A nanobody against prefoldin subunit 2

The binder covers a patch of prefoldin subunit 2 where helices lie beside a pair of strands. Acidic side chains line one helix, a strand offers its backbone for hydrogen bonding, and nonpolar residues sit between them. The nanobody reaches this surface mainly through its CDR3 loop, with some contact from CDR2 and the framework.

Target sequence: MAAKGKGKTQEQIVAGFQELRQQQRAVAGKISELNGDLKEHEIVIDTLKETESSRKCFRMVGGVLVEHTVEGVLPALINHKEQDKVYIKHIHNIGKGLLF

Starting nanobody: QVQLQESGGGLVMTGGSLRLSCAVSGRTFSIRPVAWFRQAPGKEREFVSGMYWDGSDSYSADSVKDRFTISRDKTKNTVYLQMNSLKPEDTAVYYCAATNLRNKEGVWTAELYSYWGQGTQVTVSS

Co-folded model of the target and the binder:
Amino acid sequence: MAAKGKGKTQEQIVAGFQELRQQQRAVAGKISELNGDLKEHEIVIDTLKETESSRKCFRMVGGVLVEHTVEGVLPALINHKEQDKVYIKHIHNIGKGLLF
Amino acid sequence: QVQLQESGGGLVMTGGSLRLSCAVSGRTFSIRPVAWFRQAPGKEREFVSGMYWDGSDSYSADSVKDRFTISRDKTKNTVYLQMNSLKPEDTAVYYCAATNLRNKEGVWTAELYSYWGQGTQVTVSS
């Protein structure tokens, strides 16, 4: 049996295309999920900004429910929202790489 | 729209038990967390216990976590609060509340809840 020469079969080309399409769908799905999370973060943050700053609330941190105030939780929530924005930008750049 | 109706409140002696029920109707698919809040006279409405609608995780305020248990009957769209070892400081109007927010932030406060029952009175006497 002679060694197969350089080149891709039709099956290899089709499989490569199908894998790329699957990766593109996964990236699009992740972007959609993250945008939904960002919208909810904004709703929660806006609601708490209109709430009395000393109002008691509870926040789940690492599986533990901790008593806080509205003013105590807001910085962490805002930071989490900003982290999501940065991550969405990163995922979007990965998606651009898949189109090329 | 979601409607909530509490029941099961009443008068009980210190050390006694009560089981509150919250019947949930309407667009239950849109509900994510459900929680019990309570309000004593002259005080703010405070978080008691909450769970995600799928029933997998539940959490309670430290003041009640060893005594109160939240649960759900998936077949009846009903949420329960089992209250054991009741104390006079548990005296309050208890409200069932629900929201469409997924609560990925893990924040349990009344201002994030859109649907409320009418409340049921729990009175714990000495």

The structures are computed, as is every verdict on whether binding rises, falls or holds; nothing here is measured. Residues are numbered sequentially along each chain, without an antibody numbering scheme. Every mutation is in the binder, and each variant is compared with the reference, the best design up to that point.

1. What does Y59F/W108E/T109W do? In CDR2, Y59 rests on target M60; in CDR3, W108 makes a backbone hydrogen bond with target F58, and T109 touches target C57. Predicted binding is greatly reduced, and the variant cannot be placed reliably. New charge and bulk may disturb the loop beside the target strand, but no single mutation can be blamed.

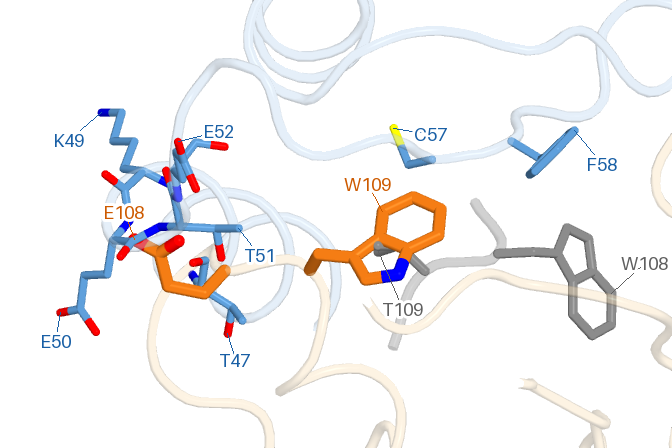
T109W and W108E laid onto the earlier pose near target T51, C57 and F58, with old side chains gray, new ones orange and target residues blue. Only one of the repeated predictions is pictured each time, with dashes for its possible hydrogen bonds; the discussion ignores those that don't recur across predictions.

2. How does T109I fare, replacing only the threonine against target C57? The modelled interaction gets stronger, and this variant becomes the reference. Isoleucine keeps C57 and also reaches target L48 and R55, while the backbone of binder R45 gains a hydrogen bond to R55. A similarly branched but wholly nonpolar side chain probably fills this spot better.

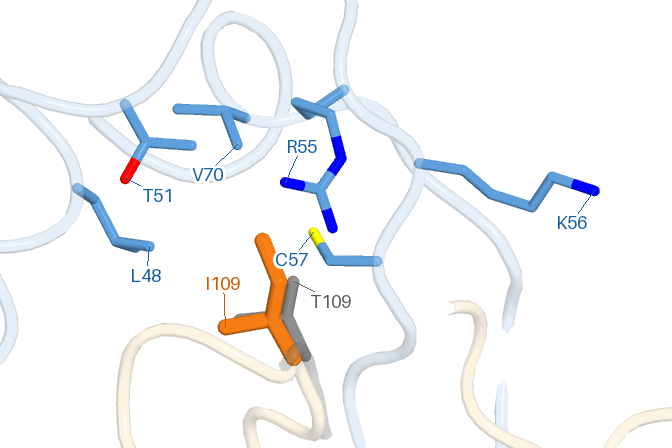
T109I with target L48, R55 and C57.

3. What happens with Y59A, which removes a ring now lying against target M60 and L65? Predicted binding is essentially unchanged. Alanine still touches L65, and binder D57 picks up the contact with M60, so the ring appears dispensable.

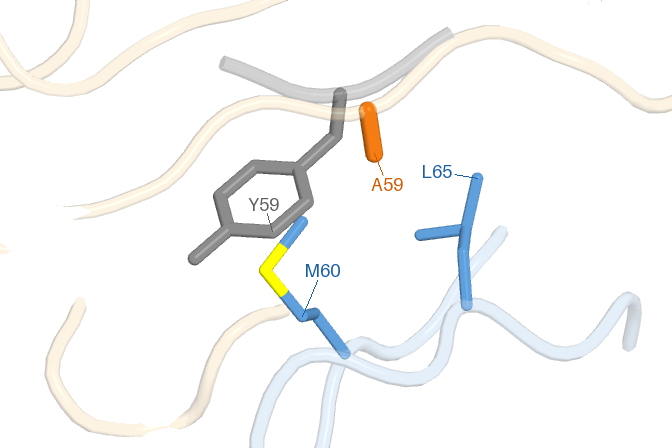
Y59A with target M60 and L65.

4. What about N103Y/K104Y/E111R in CDR3? N103 only grazes target E40, K104 forms salt bridges with target E33 and D37, and E111 touches target T51 and pairs with R55. The modelled interaction gets much weaker, with no dependable binding arrangement. Removing the lysine's charge and setting an arginine opposite R55 are plausible causes, though their effects cannot be separated.

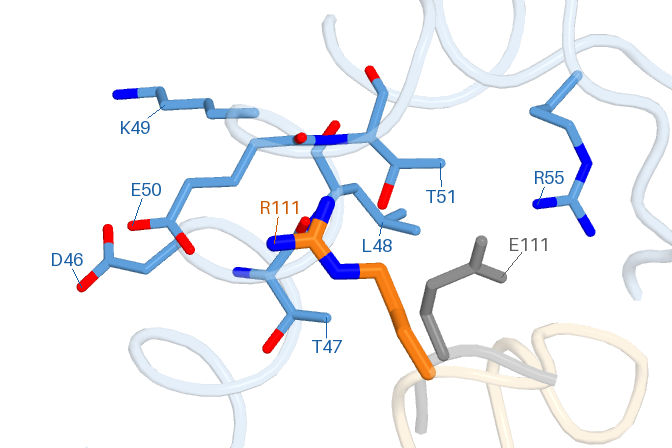
E111R laid onto the earlier pose near target T47, T51 and R55.

5. How does Y59I/R102K compare? Y59 covers target M60 and L65, while R102 in CDR3 makes a salt bridge with target D37, leans on E40 and hydrogen-bonds to it through the backbone. Predicted binding stays about level. Isoleucine keeps the tyrosine's partners, and lysine retains only the backbone bond, hinting that the D37 salt bridge matters little at this position.

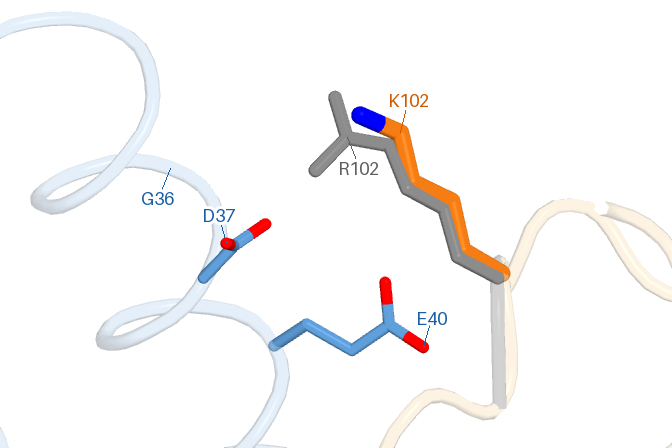
R102K with target G36, D37 and E40.

6. Does S58A matter, at a CDR2 serine with no lasting target contact? It is expected to make no real difference. Alanine likewise stays clear of the target, so there is probably little to gain or lose.

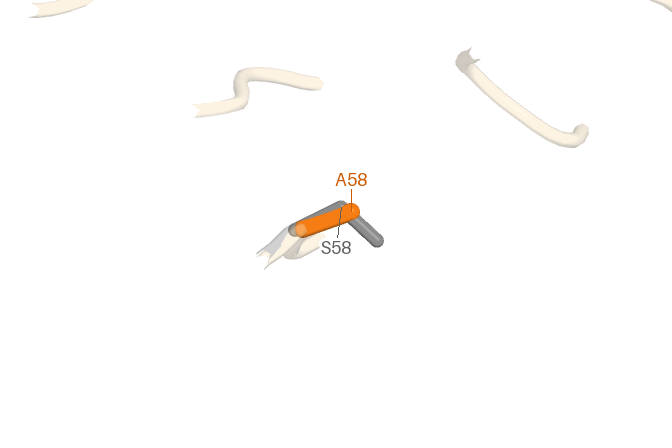
S58A, with no target residue close enough to draw.

7. What does G106L do to a CDR3 glycine whose backbone hydrogen-bonds with that of target M60? Predicted binding is reduced. Leucine touches target E40, H41 and V44, but the M60 bond is gone, as are the bonds from binder R45 to target R55 and from binder R102 to target D37. The added contact apparently cannot make up for disturbing the loop's pairing with the strand.

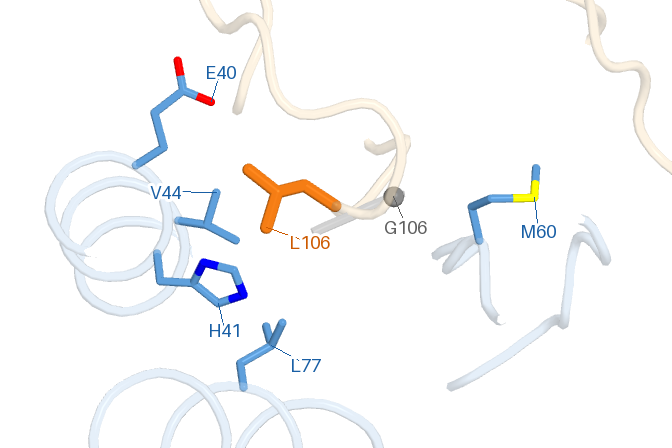
G106L with target E40, H41, V44 and M60.

8. What follows from R102N/K104L/E111D? The old residues all form salt bridges: R102 with target D37, K104 with target E33 and D37, and E111 with target R55. The modelled interaction gets weaker. Aspartate still pairs with R55, but positions 102 and 104 are left with only backbone bonds to target E40. Losing positive charge along the acidic helix may be responsible, though no mutation is isolated here.

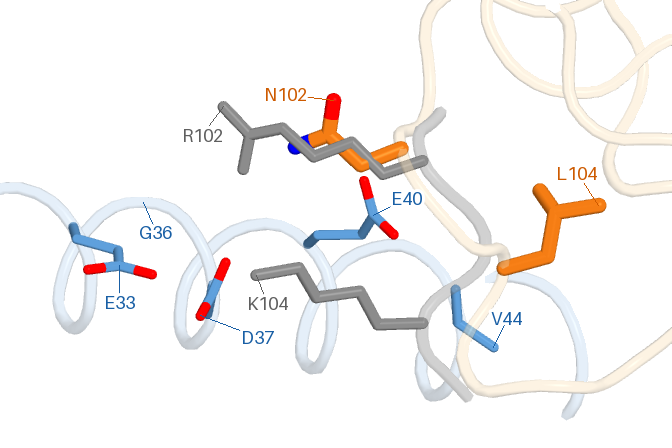
R102N and K104L with target E33, D37 and E40.

9. And R102D alone, reversing the charge that faces target D37 and E40? Predicted binding is about the same. Aspartate sits near like charges but keeps the backbone bond to E40, while binder E105 shifts toward target R59 and H80. Position 102 seems to contribute mainly through its backbone, which makes K104 a likelier suspect in the previous variant.

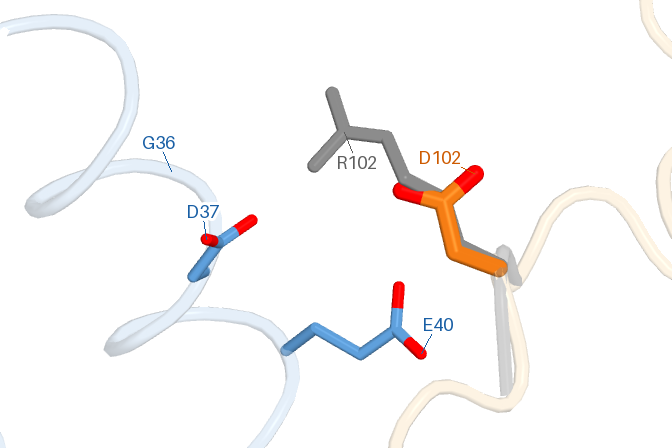
R102D with target G36, D37 and E40.

10. What is the effect of Y113F, at a CDR3 tyrosine that makes no consistent contact with the target? The modelled interaction holds steady. Phenylalanine also stays off the surface, and binder E105 again trades target V44 and the H41 backbone for R59 and H80. The hydroxyl appears unnecessary.

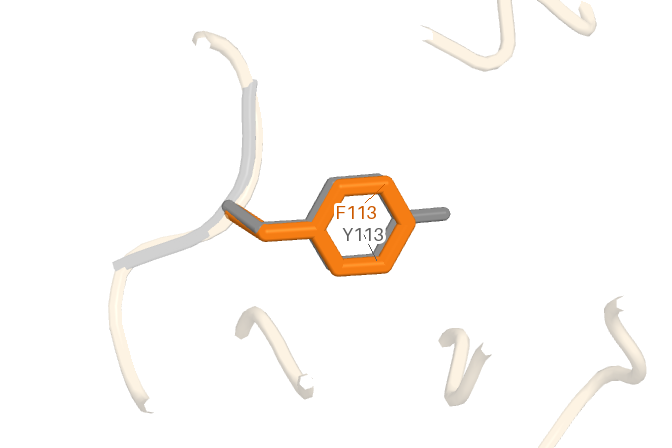
Y113F, with no target residue near enough to show.

11. How does L101R/R102M/I109W perform? In CDR3, L101 lies against target E40 and I43, R102 engages target D37 and E40, and I109 nestles among target L48, R55 and C57. Predicted binding is sharply reduced, and no trustworthy complex emerges. Tryptophan at 109 also appears in the first variant and may be too bulky, but it is never tried alone.

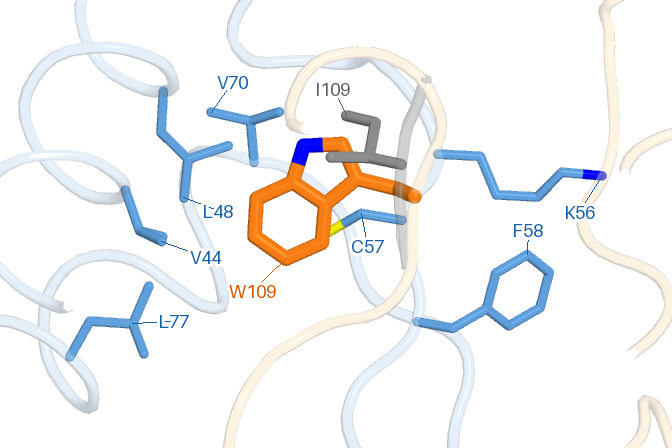
I109W with target L48, C57, F58 and V70.

12. What does L101H do by itself to the leucine touching target E40 and I43? It is expected to hurt binding. Histidine keeps only I43, and neighbouring binder R102 loses its hold on E40, backbone bond included. Leucine may be better at seating this stretch of loop against the helix.

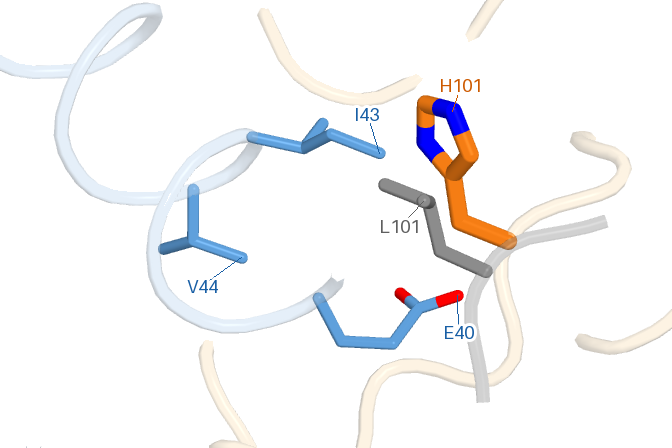
L101H with target E40, I43 and V44.

13. What about V107Y, enlarging a CDR3 valine that contacts target R59 and L77? The modelled interaction gets weaker. Tyrosine keeps those partners and adds target V73, yet binder K104 loses its salt bridges with target E33 and D37. The ring probably shifts the loop, gaining contact locally at a cost further along.

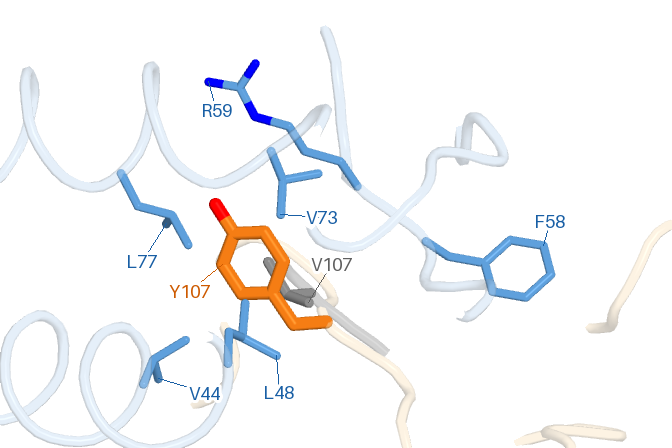
V107Y with target R59, V73 and L77.

14. How does Y59K fare, putting a charge where tyrosine meets target M60 and L65? Predicted binding is effectively unchanged. Lysine still lies along these residues and adds a hydrogen bond to the backbone of target G63. This position evidently accepts quite different side chains.

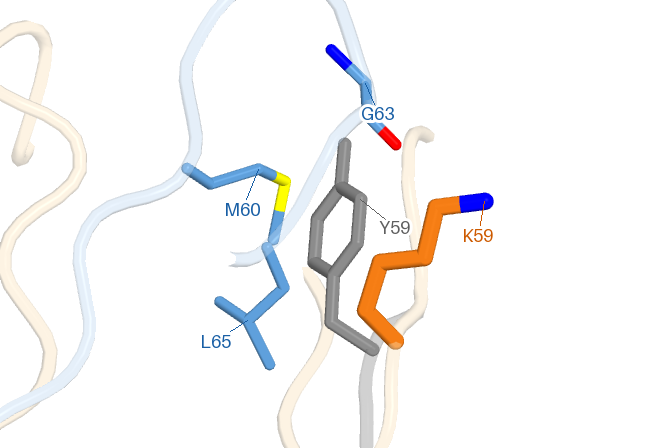
Y59K with target M60, G63 and L65.

15. What does G106S do at the glycine paired with the backbone of target M60? Predicted binding is greatly reduced. The M60 bond disappears, serine merely brushes target V44, L48, F58 and L77, and binder E105 loses contact with V44. Since serine does even worse than leucine, bulk alone is no explanation; the loop may need a backbone shape that glycine adopts most easily.

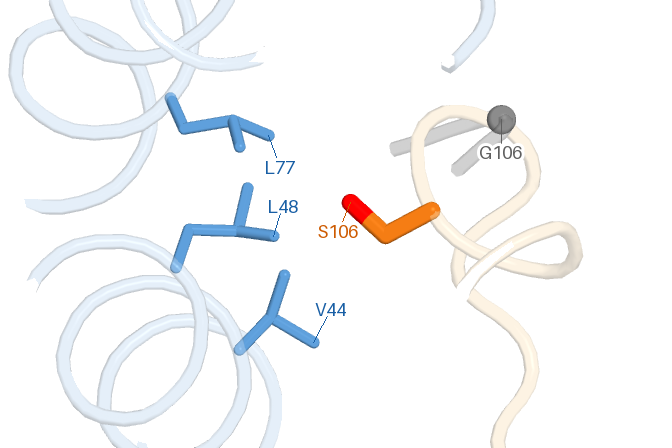
G106S near target V44, L48 and L77, with the old binder laid onto the new pose.

16. What comes of E105G/E111I/L112E in CDR3? E105 hydrogen-bonds to target H41 and touches V44 and L77, E111 pairs with target R55, and L112 rests on target V44 and T47. The modelled interaction gets far weaker, and the binder's position becomes uncertain. Together the mutations remove a side chain, cancel a charge pair and put an acid against nonpolar surface, any of which could contribute.

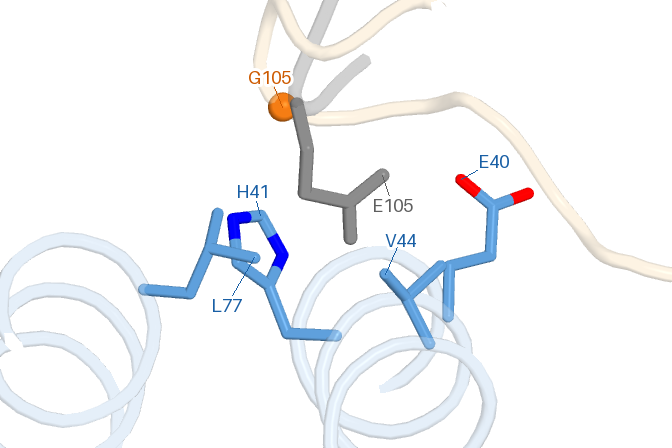
E105G with target E40, H41, V44 and L77.

17. Does N103L matter, given that the asparagine only skims target E40? Predicted binding is reduced. The leucine's backbone bonds to E40, but binder K104 loses its salt bridge with target E33 and its close packing against D37. Asparagine may help position its neighbour despite making little contact itself.

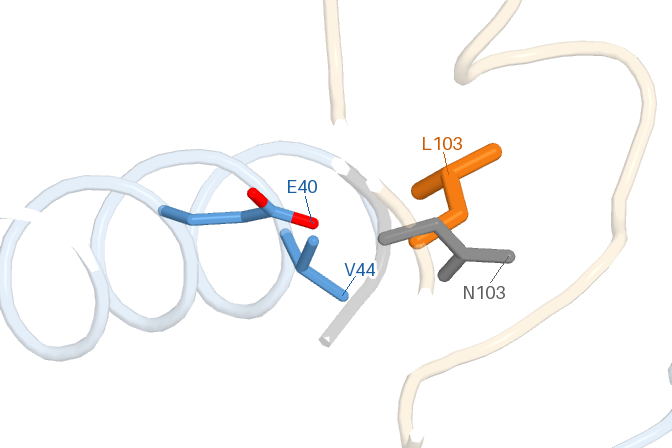
N103L with target E40 and V44.

18. What does S58A/R102D/E105L do? S58 lies off the target, R102 engages target D37 and E40, and E105 sits against target H41, V44 and L77, hydrogen-bonding to the histidine. The modelled interaction gets stronger, and all three mutations enter the reference. Leucine contacts H41, V44, L77 and H80, and its backbone bonds to target R59; D102 keeps the backbone bond to E40. The other two mutations were neutral singly, so a nonpolar residue suiting this partly nonpolar pocket is the likeliest explanation, although E105L is not tested alone.

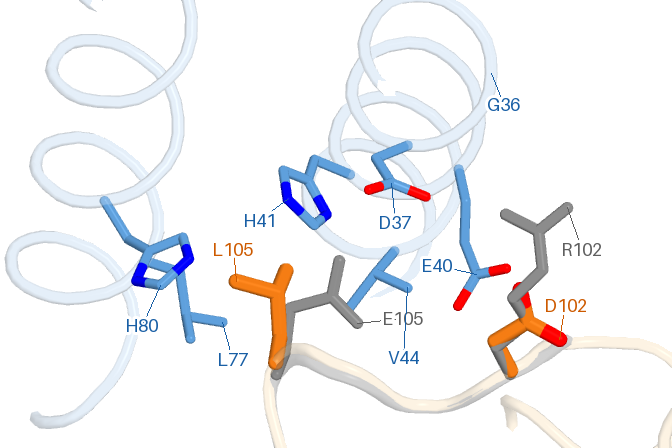
E105L and R102D with target D37, E40, H41, V44, L77 and H80.

19. How does Y59A/Y113F fare on this reference, where Y59 touches target M60 and L65 and Y113 has no regular partner? Predicted binding is improved, and both mutations are kept. Alanine retains M60 and L65, while F113 stays off the target. Binder F47, D57 and V107 gain contact with target L65, G63 and V44 respectively, and some contacts around target T51 and R55 fade. Each mutation was neutral on the earlier reference, and the contacts do not clearly explain the gain.

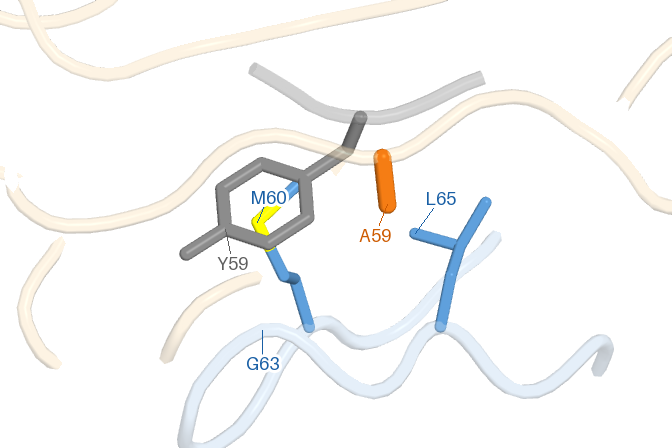
Y59A with target M60, G63 and L65.

The best design overall carries S58A/Y59A/R102D/E105L/T109I/Y113F. Its predicted binding is greatly improved over the start, and its interface is modelled with confidence.

Final nanobody: QVQLQESGGGLVMTGGSLRLSCAVSGRTFSIRPVAWFRQAPGKEREFVSGMYWDGSDAASADSVKDRFTISRDKTKNTVYLQMNSLKPEDTAVYYCAATNLDNKLGVWIAELFSYWGQGTQVTVSS

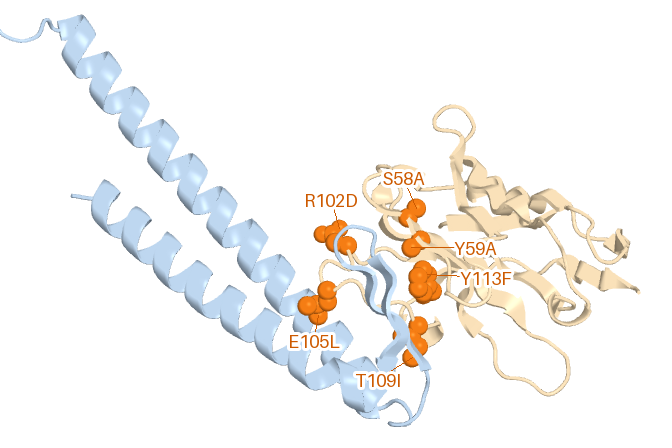
The whole final complex, with the target pale blue, the binder pale orange and side chains that differ from the start as orange spheres.

For this target, the predictions favor a CDR3 whose backbone pairs with the target strand, through G106 to M60 and W108 to F58. Around that pairing they favor medium-sized nonpolar side chains: isoleucine at 109 against target L48 and C57, valine at 107 against target V44, L48 and L77, leucine at 101 along the helix, and probably leucine at 105 between target H41, V44, L77 and H80. Binder L112, on target V44 and T47, fits the same pattern, though it is never changed alone.

At the edges, the favored designs keep binder K104 facing target E33 and D37, N103 beside it, and binder E111 facing target R55; the evidence for these charges is indirect. Binder positions 59 and 102 accept varied side chains, and 58 and 113 tolerate conservative changes. The predictions argue against replacing G106, putting a large ring at 107 or possibly 109, and adding local contact at the expense of the loop's backbone bonds or the salt bridges of K104.